# A helical minibinder against a DUF971 domain

The binder covered a patch of strands and neighbouring loops on a DUF971 domain-containing protein from Myxococcia. The surface mixed hydrophobic side chains and exposed backbone with a few charges, and the 79-residue minibinder met it mainly through its second and third helices.

Target sequence: MRKDEGQLPSKIEQRDARTLSIIWADGIESLIDVRALRLACGCANCVDEWSGDALLAPHSVPSDIAPVGIQSVGRYAIQIDWSDGHSTGIYPFERLRKLADDGLLEAQATKTDGLTNGAS

Starting binder: SMREVVGIFERTVNMLREAGEYEAAEDVAESFSDLFKLGLSDKDLYKYGRIGLMTHTDDKEIISEFIREFLAYMKRANQ

Modelled complex:
């Protein structure tokens, strides 16, 4: 048995132009901003393998970046073809779940109109 | 040089089978096949091949052998 079957996706769907939805086997849904996902690419062109430093300049990623293809890699990851021509983006499910849970795949928000309900 | 990568992949899967890790062997073989279809650089084949292997096994000997073989291959290919 694998380590955590709850981190396997049951459904992956592009919800809208900016949002990828992953429903995991444990029933949790992650809503992922596609630009944040592109910026989180871990391939050798985007991240220096030795230092861990980002090689991808954020300004090089268009604001309207979109996935144009999504394929599985084995039973542990997805590969995404991006509209900027980048196709080496491979995202292990364990990493996707951790990034989403840590709030690292959300749209970068500027809090200029921060009216929220009072429950926060 | 692609023959060398295929060789590393096949030997790694065979080591898993010989260790009795049959489910891991099948999952790793599928991963290697999917990676190969993507036309990745040697660096990405190593990175994602290593991640896929480590996702499915904790066998340090098999992981270390994969790393050793692939790094030696990349050193030769970088000439």

All structures and outcomes here were computed, and real binding may differ. Each round changed the current lead, initially the starting binder, and was judged against it.

## Round 1: p.Asp58Tyr

The model said p.Asp58Tyr greatly weakened the interface. Binder Asp58, in a loop, had no stable target contact, and the variant could not be placed reliably. The contacts left the loss unexplained.

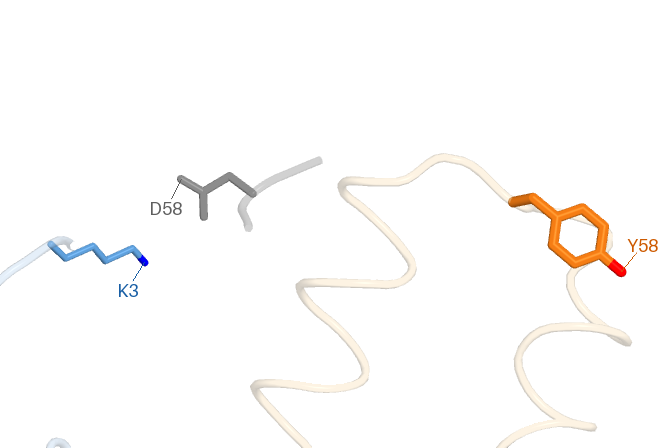
p.Asp58Tyr overlaid on the earlier pose near target Lys3, with the old side chain gray, the new one orange and target residues blue. Each close-up shows one of several predicted models, with close polar atoms joined by dashes; the text goes by what most predictions agree on, which may be fewer bonds.

## Round 2: p.Leu35Ala

p.Leu35Ala was a predicted loss for binding. Leu35, on helix 2, had rested against target Val73; with alanine, the pose became uncertain. A methyl group was probably too short to maintain that hydrophobic contact.

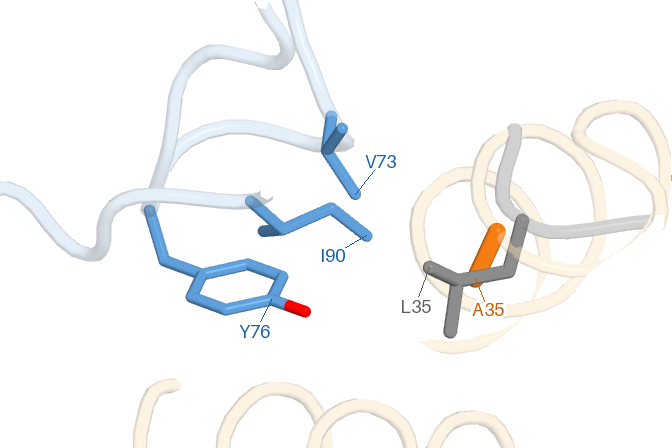
p.Leu35Ala with target Val73, Tyr76 and Ile90.

## Round 3: p.Tyr48Leu

Our model suggested that p.Tyr48Leu severely hindered recognition. Tyr48, on helix 3, had hydrogen-bonded to the backbone of target Gly42 and Cys43 and lain against Cys43 and Ile90, while its own backbone bonded to target Tyr76. Leucine gave no dependable pose, presumably because it lacked the ring's reach and the hydroxyl.

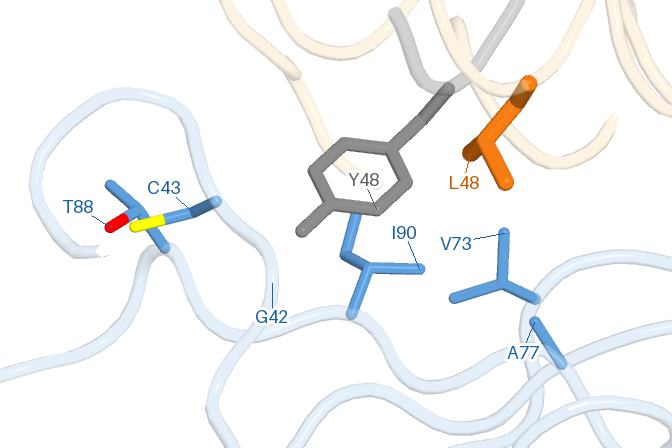
p.Tyr48Leu with target Gly42, Cys43, Val73 and Ile90 among the residues drawn.

## Round 4: p.Asp27Glu

The p.Asp27Glu variant was predicted to bind about as well as the current lead, and was not kept. The longer acid on helix 2 preserved the salt bridge to target Arg75 and also leaned against it, so either length seemed acceptable.

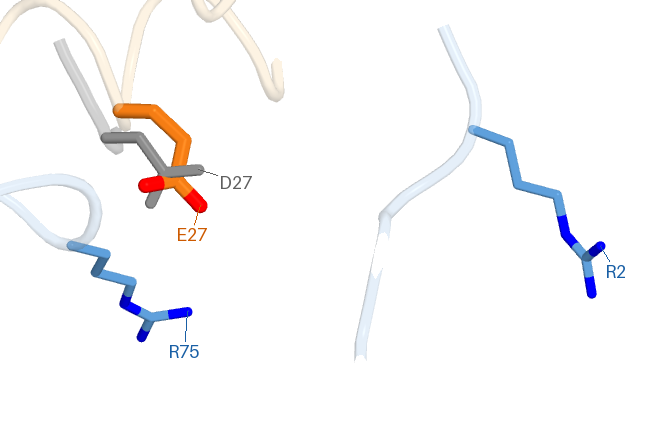
p.Asp27Glu with target Arg2 and Arg75.

## Round 5: p.Asp27Glu, p.Asp34Ser and p.Tyr48Ile

Together, p.Asp27Glu, p.Asp34Ser and p.Tyr48Ile seemed to diminish predicted affinity sharply. No trustworthy pose emerged. Asp34, on helix 2, had touched target Val73 and hydrogen-bonded to the Gly74 backbone. Since Glu27 was tolerated alone, suspicion fell on shortening Asp34, losing Tyr48, or both.

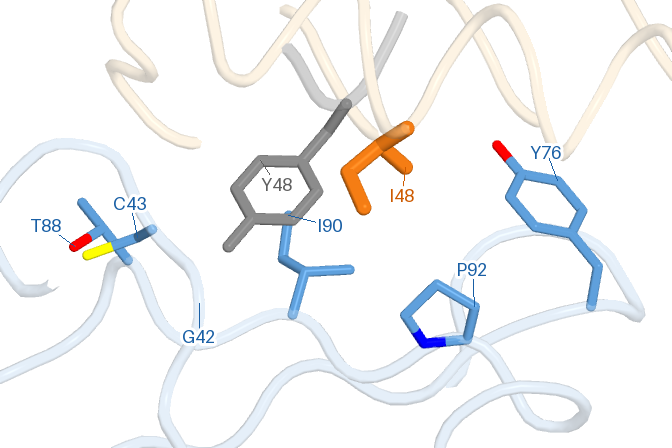
p.Tyr48Ile with nearby target residues including Gly42, Cys43, Tyr76 and Ile90.

## Round 6: p.Asp27Trp, p.Leu38Ala and p.Gly52Phe

With p.Asp27Trp, p.Leu38Ala and p.Gly52Phe, the binder likely ranked far below the current lead, and its placement was unresolved. The changes removed the acid facing target Arg75, trimmed a helix 2 leucine lying against target Gln79, and put a ring where helix 3 had grazed target Tyr76. Any of these could have hurt.

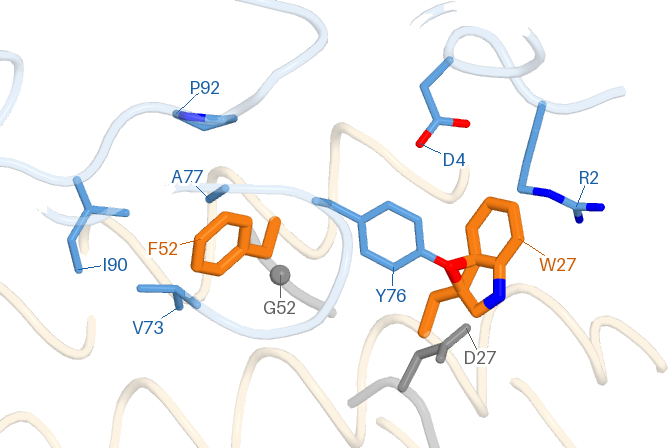
p.Asp27Trp and p.Gly52Phe with target residues including Arg2, Tyr76 and Pro92.

## Round 7: p.Ser31His, p.Leu38Ile and p.Asp44Ser

The model said p.Ser31His, p.Leu38Ile and p.Asp44Ser together weakened the interface badly, leaving no credible pose. Ser31, on helix 2, had hydrogen-bonded to target Tyr76, and Leu38 had met Gln79. Asp44, on helix 3, had nestled against target Cys43 and Ala44, bonding to the latter's backbone. Their contributions could not be separated.

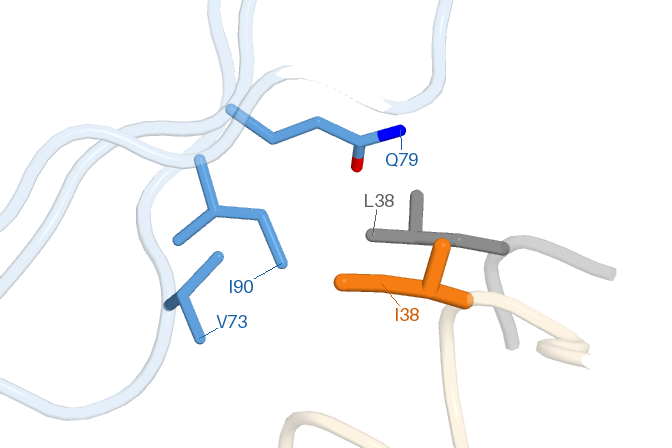
p.Leu38Ile with target Val73, Gln79 and Ile90.

## Round 8: p.Tyr46Phe

p.Tyr46Phe was binding-neutral in the prediction and was set aside. Tyr46, on helix 3, had only brushed target Glu49, and phenylalanine made no lasting contact. The hydroxyl appeared dispensable.

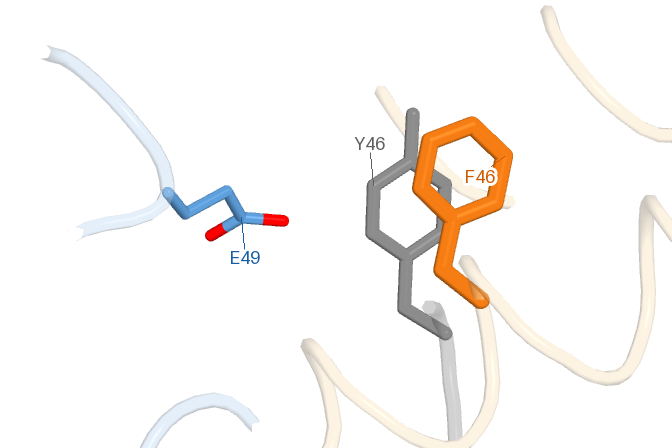
p.Tyr46Phe with target Glu49.

## Round 9: p.Tyr46Asp, p.Lys47Tyr and p.Ile51Arg

Our model suggested that p.Tyr46Asp, p.Lys47Tyr and p.Ile51Arg, all on helix 3, strongly hindered recognition. The pose was undetermined. Lys47 had hydrogen-bonded to the backbone of target Gly42, and Ile51 had skimmed target Tyr76 and Pro92. Losing that bond, or placing an acid near target Glu49, may have contributed.

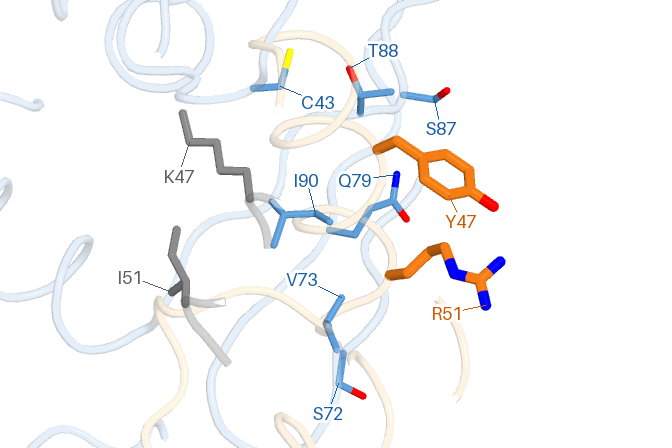
p.Lys47Tyr and p.Ile51Arg overlaid on the earlier pose, with target residues including Cys43, Val73 and Ile90.

## Round 10: p.Ser31Thr, p.Lys43Arg and p.Tyr46Phe

The variant carrying p.Ser31Thr, p.Lys43Arg and p.Tyr46Phe was a weaker predicted binder than the current lead, with no settled pose. Phe46 had been harmless alone. That pointed toward the branched threonine beside target Tyr76, or the replacement of Lys43, which had touched target Ala44 from helix 3.

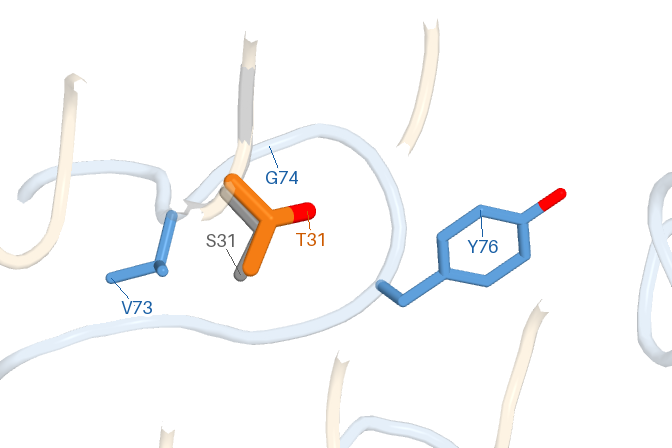
p.Ser31Thr with target Val73, Gly74 and Tyr76.

## Round 11: p.Tyr46Pro

p.Tyr46Pro seemed to cut modelled affinity steeply, and the binder could not be positioned with confidence. Tyr46 had scarcely reached target Glu49, so the likelier cause was proline, which lacks a backbone amide hydrogen, distorting helix 3.

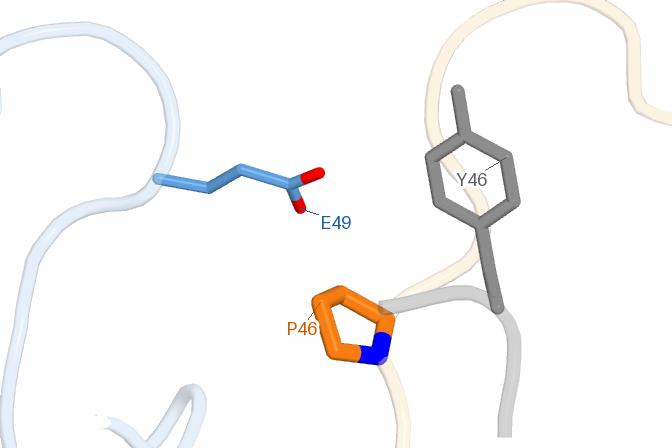
p.Tyr46Pro overlaid on the earlier pose near target Glu49.

## Round 12: p.Glu23Phe

With p.Glu23Phe, the binder likely ranked alongside the current lead, which stayed in place. Neither side chain at this helix 2 position engaged the target consistently. Elsewhere, binder Tyr48 gained a hydrogen bond to the backbone of target Ile90, and binder Ile51 settled against Tyr76, without evident benefit.

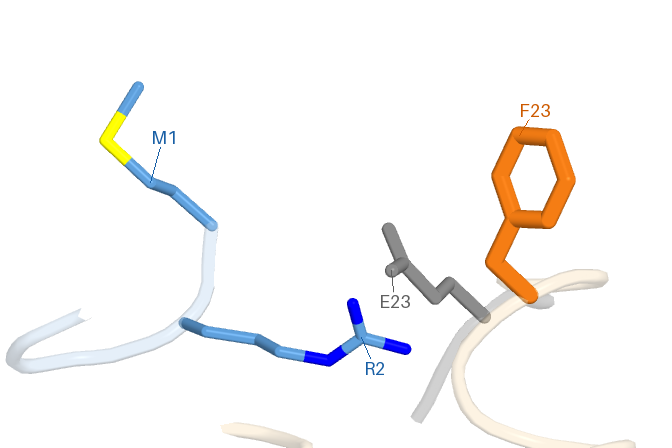
p.Glu23Phe with target Met1 and Arg2.

## Round 13: p.Glu30Ile, p.Tyr48Arg and p.Arg50Ile

The model said p.Glu30Ile, p.Tyr48Arg and p.Arg50Ile greatly weakened the interface, and it found no convincing pose. Glu30, on helix 2, had lain against target Gly74 and paired with Arg75; Arg50, on helix 3, had paired with target Glu49. Isoleucine could form neither salt bridge, though replacing Tyr48 might have sufficed.

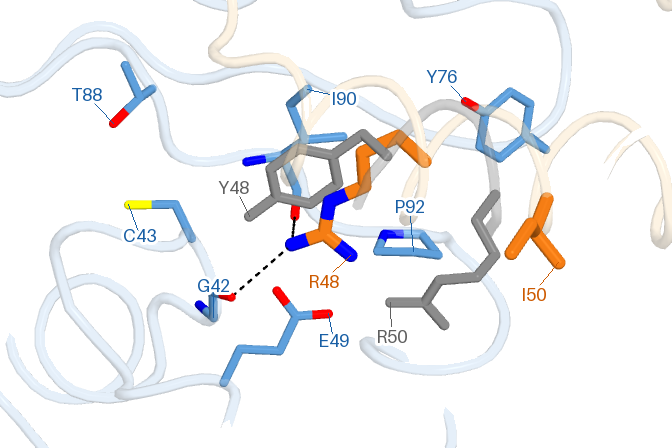
p.Tyr48Arg and p.Arg50Ile with target residues including Cys43, Glu49 and Ile90.

## Round 14: p.Asp27Ser, p.Glu30Ser and p.Arg50Leu

The combination of p.Asp27Ser, p.Glu30Ser and p.Arg50Leu was a large predicted loss for binding. Tyr48 remained, yet the pose was again doubtful. The charges pairing with target Arg75 and Glu49 were gone, suggesting that they mattered collectively.

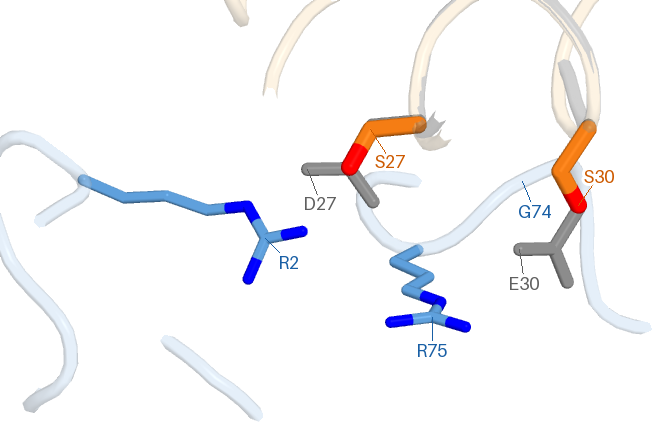
p.Asp27Ser and p.Glu30Ser overlaid on the earlier pose, with target Arg2, Gly74 and Arg75.

## Round 15: p.Gly52Ala

Our model suggested that p.Gly52Ala greatly enhanced recognition, and it became the current lead. Where glycine had hardly met target Tyr76, alanine sat against it. The methyl probably filled a small gap and steadied helix 3; phenylalanine, in round 6, may have been too large.

Binder Ser31 lost its hydrogen bond to Tyr76. The extra Tyr48 and Ile51 contacts of round 12 reappeared, but having brought no gain then, they were unlikely to explain this one alone.

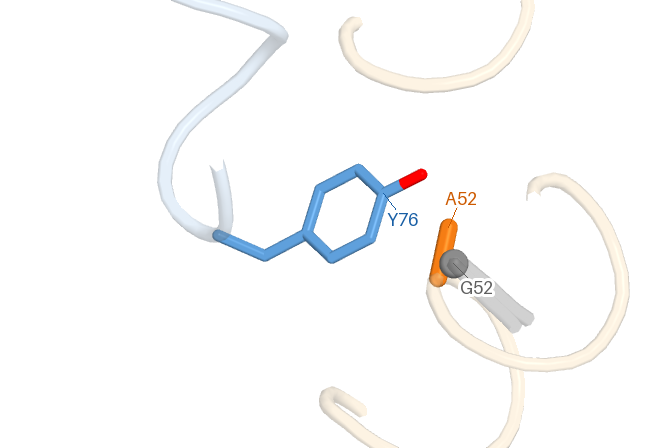
p.Gly52Ala with target Tyr76.

## Round 16: p.Phe36Leu, p.Tyr46Trp and p.Met54Glu

Built on the Ala52 design, the variant with p.Phe36Leu, p.Tyr46Trp and p.Met54Glu was the stronger predicted binder and became the current lead. None of the replaced residues had held a target contact. Leu36, on helix 2, still made none, Trp46 grazed target Glu49, and Glu54, on helix 3, hydrogen-bonded through its backbone to target Lys3. That bond did not require a glutamate side chain, and no single change could be credited.

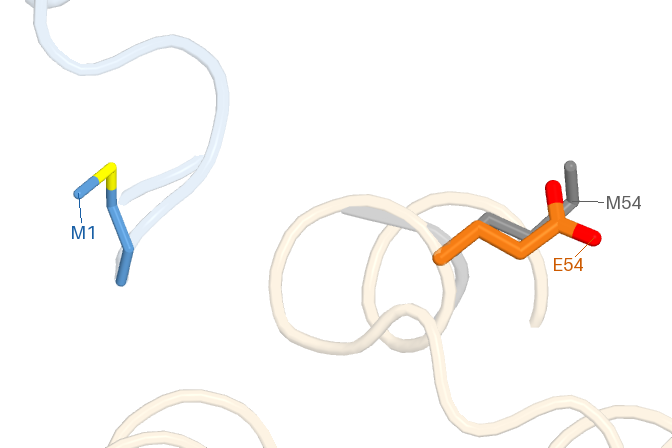
p.Met54Glu with target Met1.

## Round 17: p.Glu21Asp, p.Asp27Glu and p.Tyr48Glu

Jointly, p.Glu21Asp, p.Asp27Glu and p.Tyr48Glu seemed to lower predicted affinity. Asp21, in a loop, gained a salt bridge to target Arg2, while Glu27 kept Arg75 but lost the Arg2 pairing that Asp27 had by then acquired. Binder Asp58 lost its bridge to target Lys3. Glu48 bonded to target Tyr76 and touched Ile90, but gave up tyrosine's bonds to the Gly42, Cys43 and Ile90 backbone, plausibly the main cost.

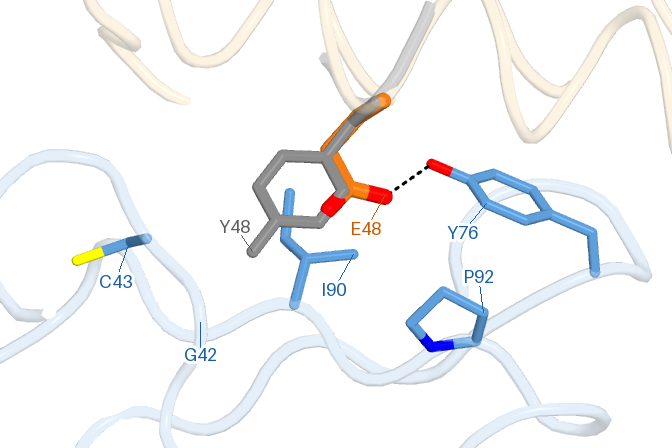
p.Tyr48Glu with target Gly42, Cys43, Tyr76, Ile90 and Pro92.

## Round 18: p.Leu38Arg, p.Lys43Arg and p.Ile51Arg

With p.Leu38Arg, p.Lys43Arg and p.Ile51Arg, the binder likely ranked far below the current lead. Arg38 kept touching target Gln79 and hydrogen-bonded to it and the Ser72 backbone, but lost leucine's contact with Ile90. Arg43 left target Ala44 to pair with Glu49. Arg51 stayed against target Tyr76 and Pro92 and paired with Glu94, while binder His56 reached target Arg75. The added contacts did not explain the loss; partly burying charges beside hydrophobic residues may have outweighed them.

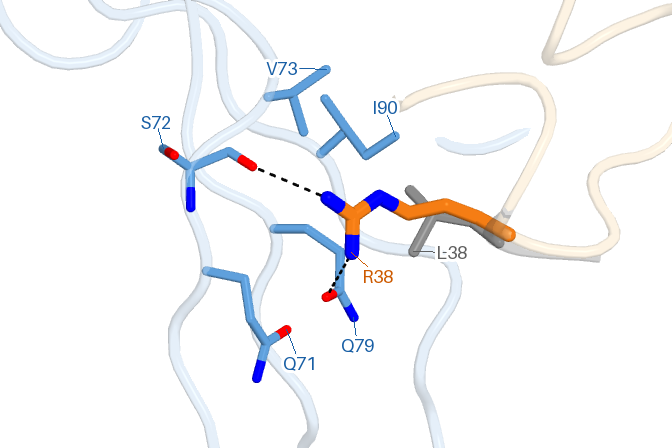
p.Leu38Arg with target Gln71, Ser72, Val73, Gln79 and Ile90.

## The final design

The best design came from round 16 and carried p.Phe36Leu, p.Tyr46Trp, p.Gly52Ala and p.Met54Glu. It was predicted to bind far better than the start, with a confidently modelled interface.

Final binder: SMREVVGIFERTVNMLREAGEYEAAEDVAESFSDLLKLGLSDKDLWKYGRIALETHTDDKEIISEFIREFLAYMKRANQ

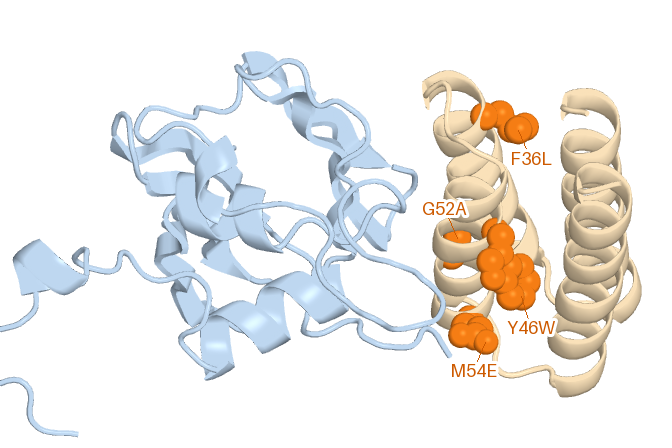
The final complex, with the target pale blue, the binder pale orange and side chains that differ from the start as orange spheres.

## What this target wants from a binder

The predictions favored tyrosine at binder position 48, spanning target Cys43 and Ile90 and bonding to exposed backbone; every variant without it fared worse. They also favored alanine at 52 against target Tyr76, and leucine at 35 against Val73.

With less isolated evidence, they favored hydrophobic Leu38 and Ile51 against target Ile90, Tyr76 and Pro92, a small Ser31 beside Tyr76, and Asp34, Asp44 and Lys47 bonding to target backbone. At the rim, they favored an acid at binder 27 facing target Arg75, and Asp58, which ultimately paired with target Lys3. Binder position 46 accepted each aromatic residue tried.

The predictions argued against proline at 46, shrinking Leu35, tyrosine at 58, stripping the rim charges together, and exchanging several interface residues for arginine, even when new salt bridges formed.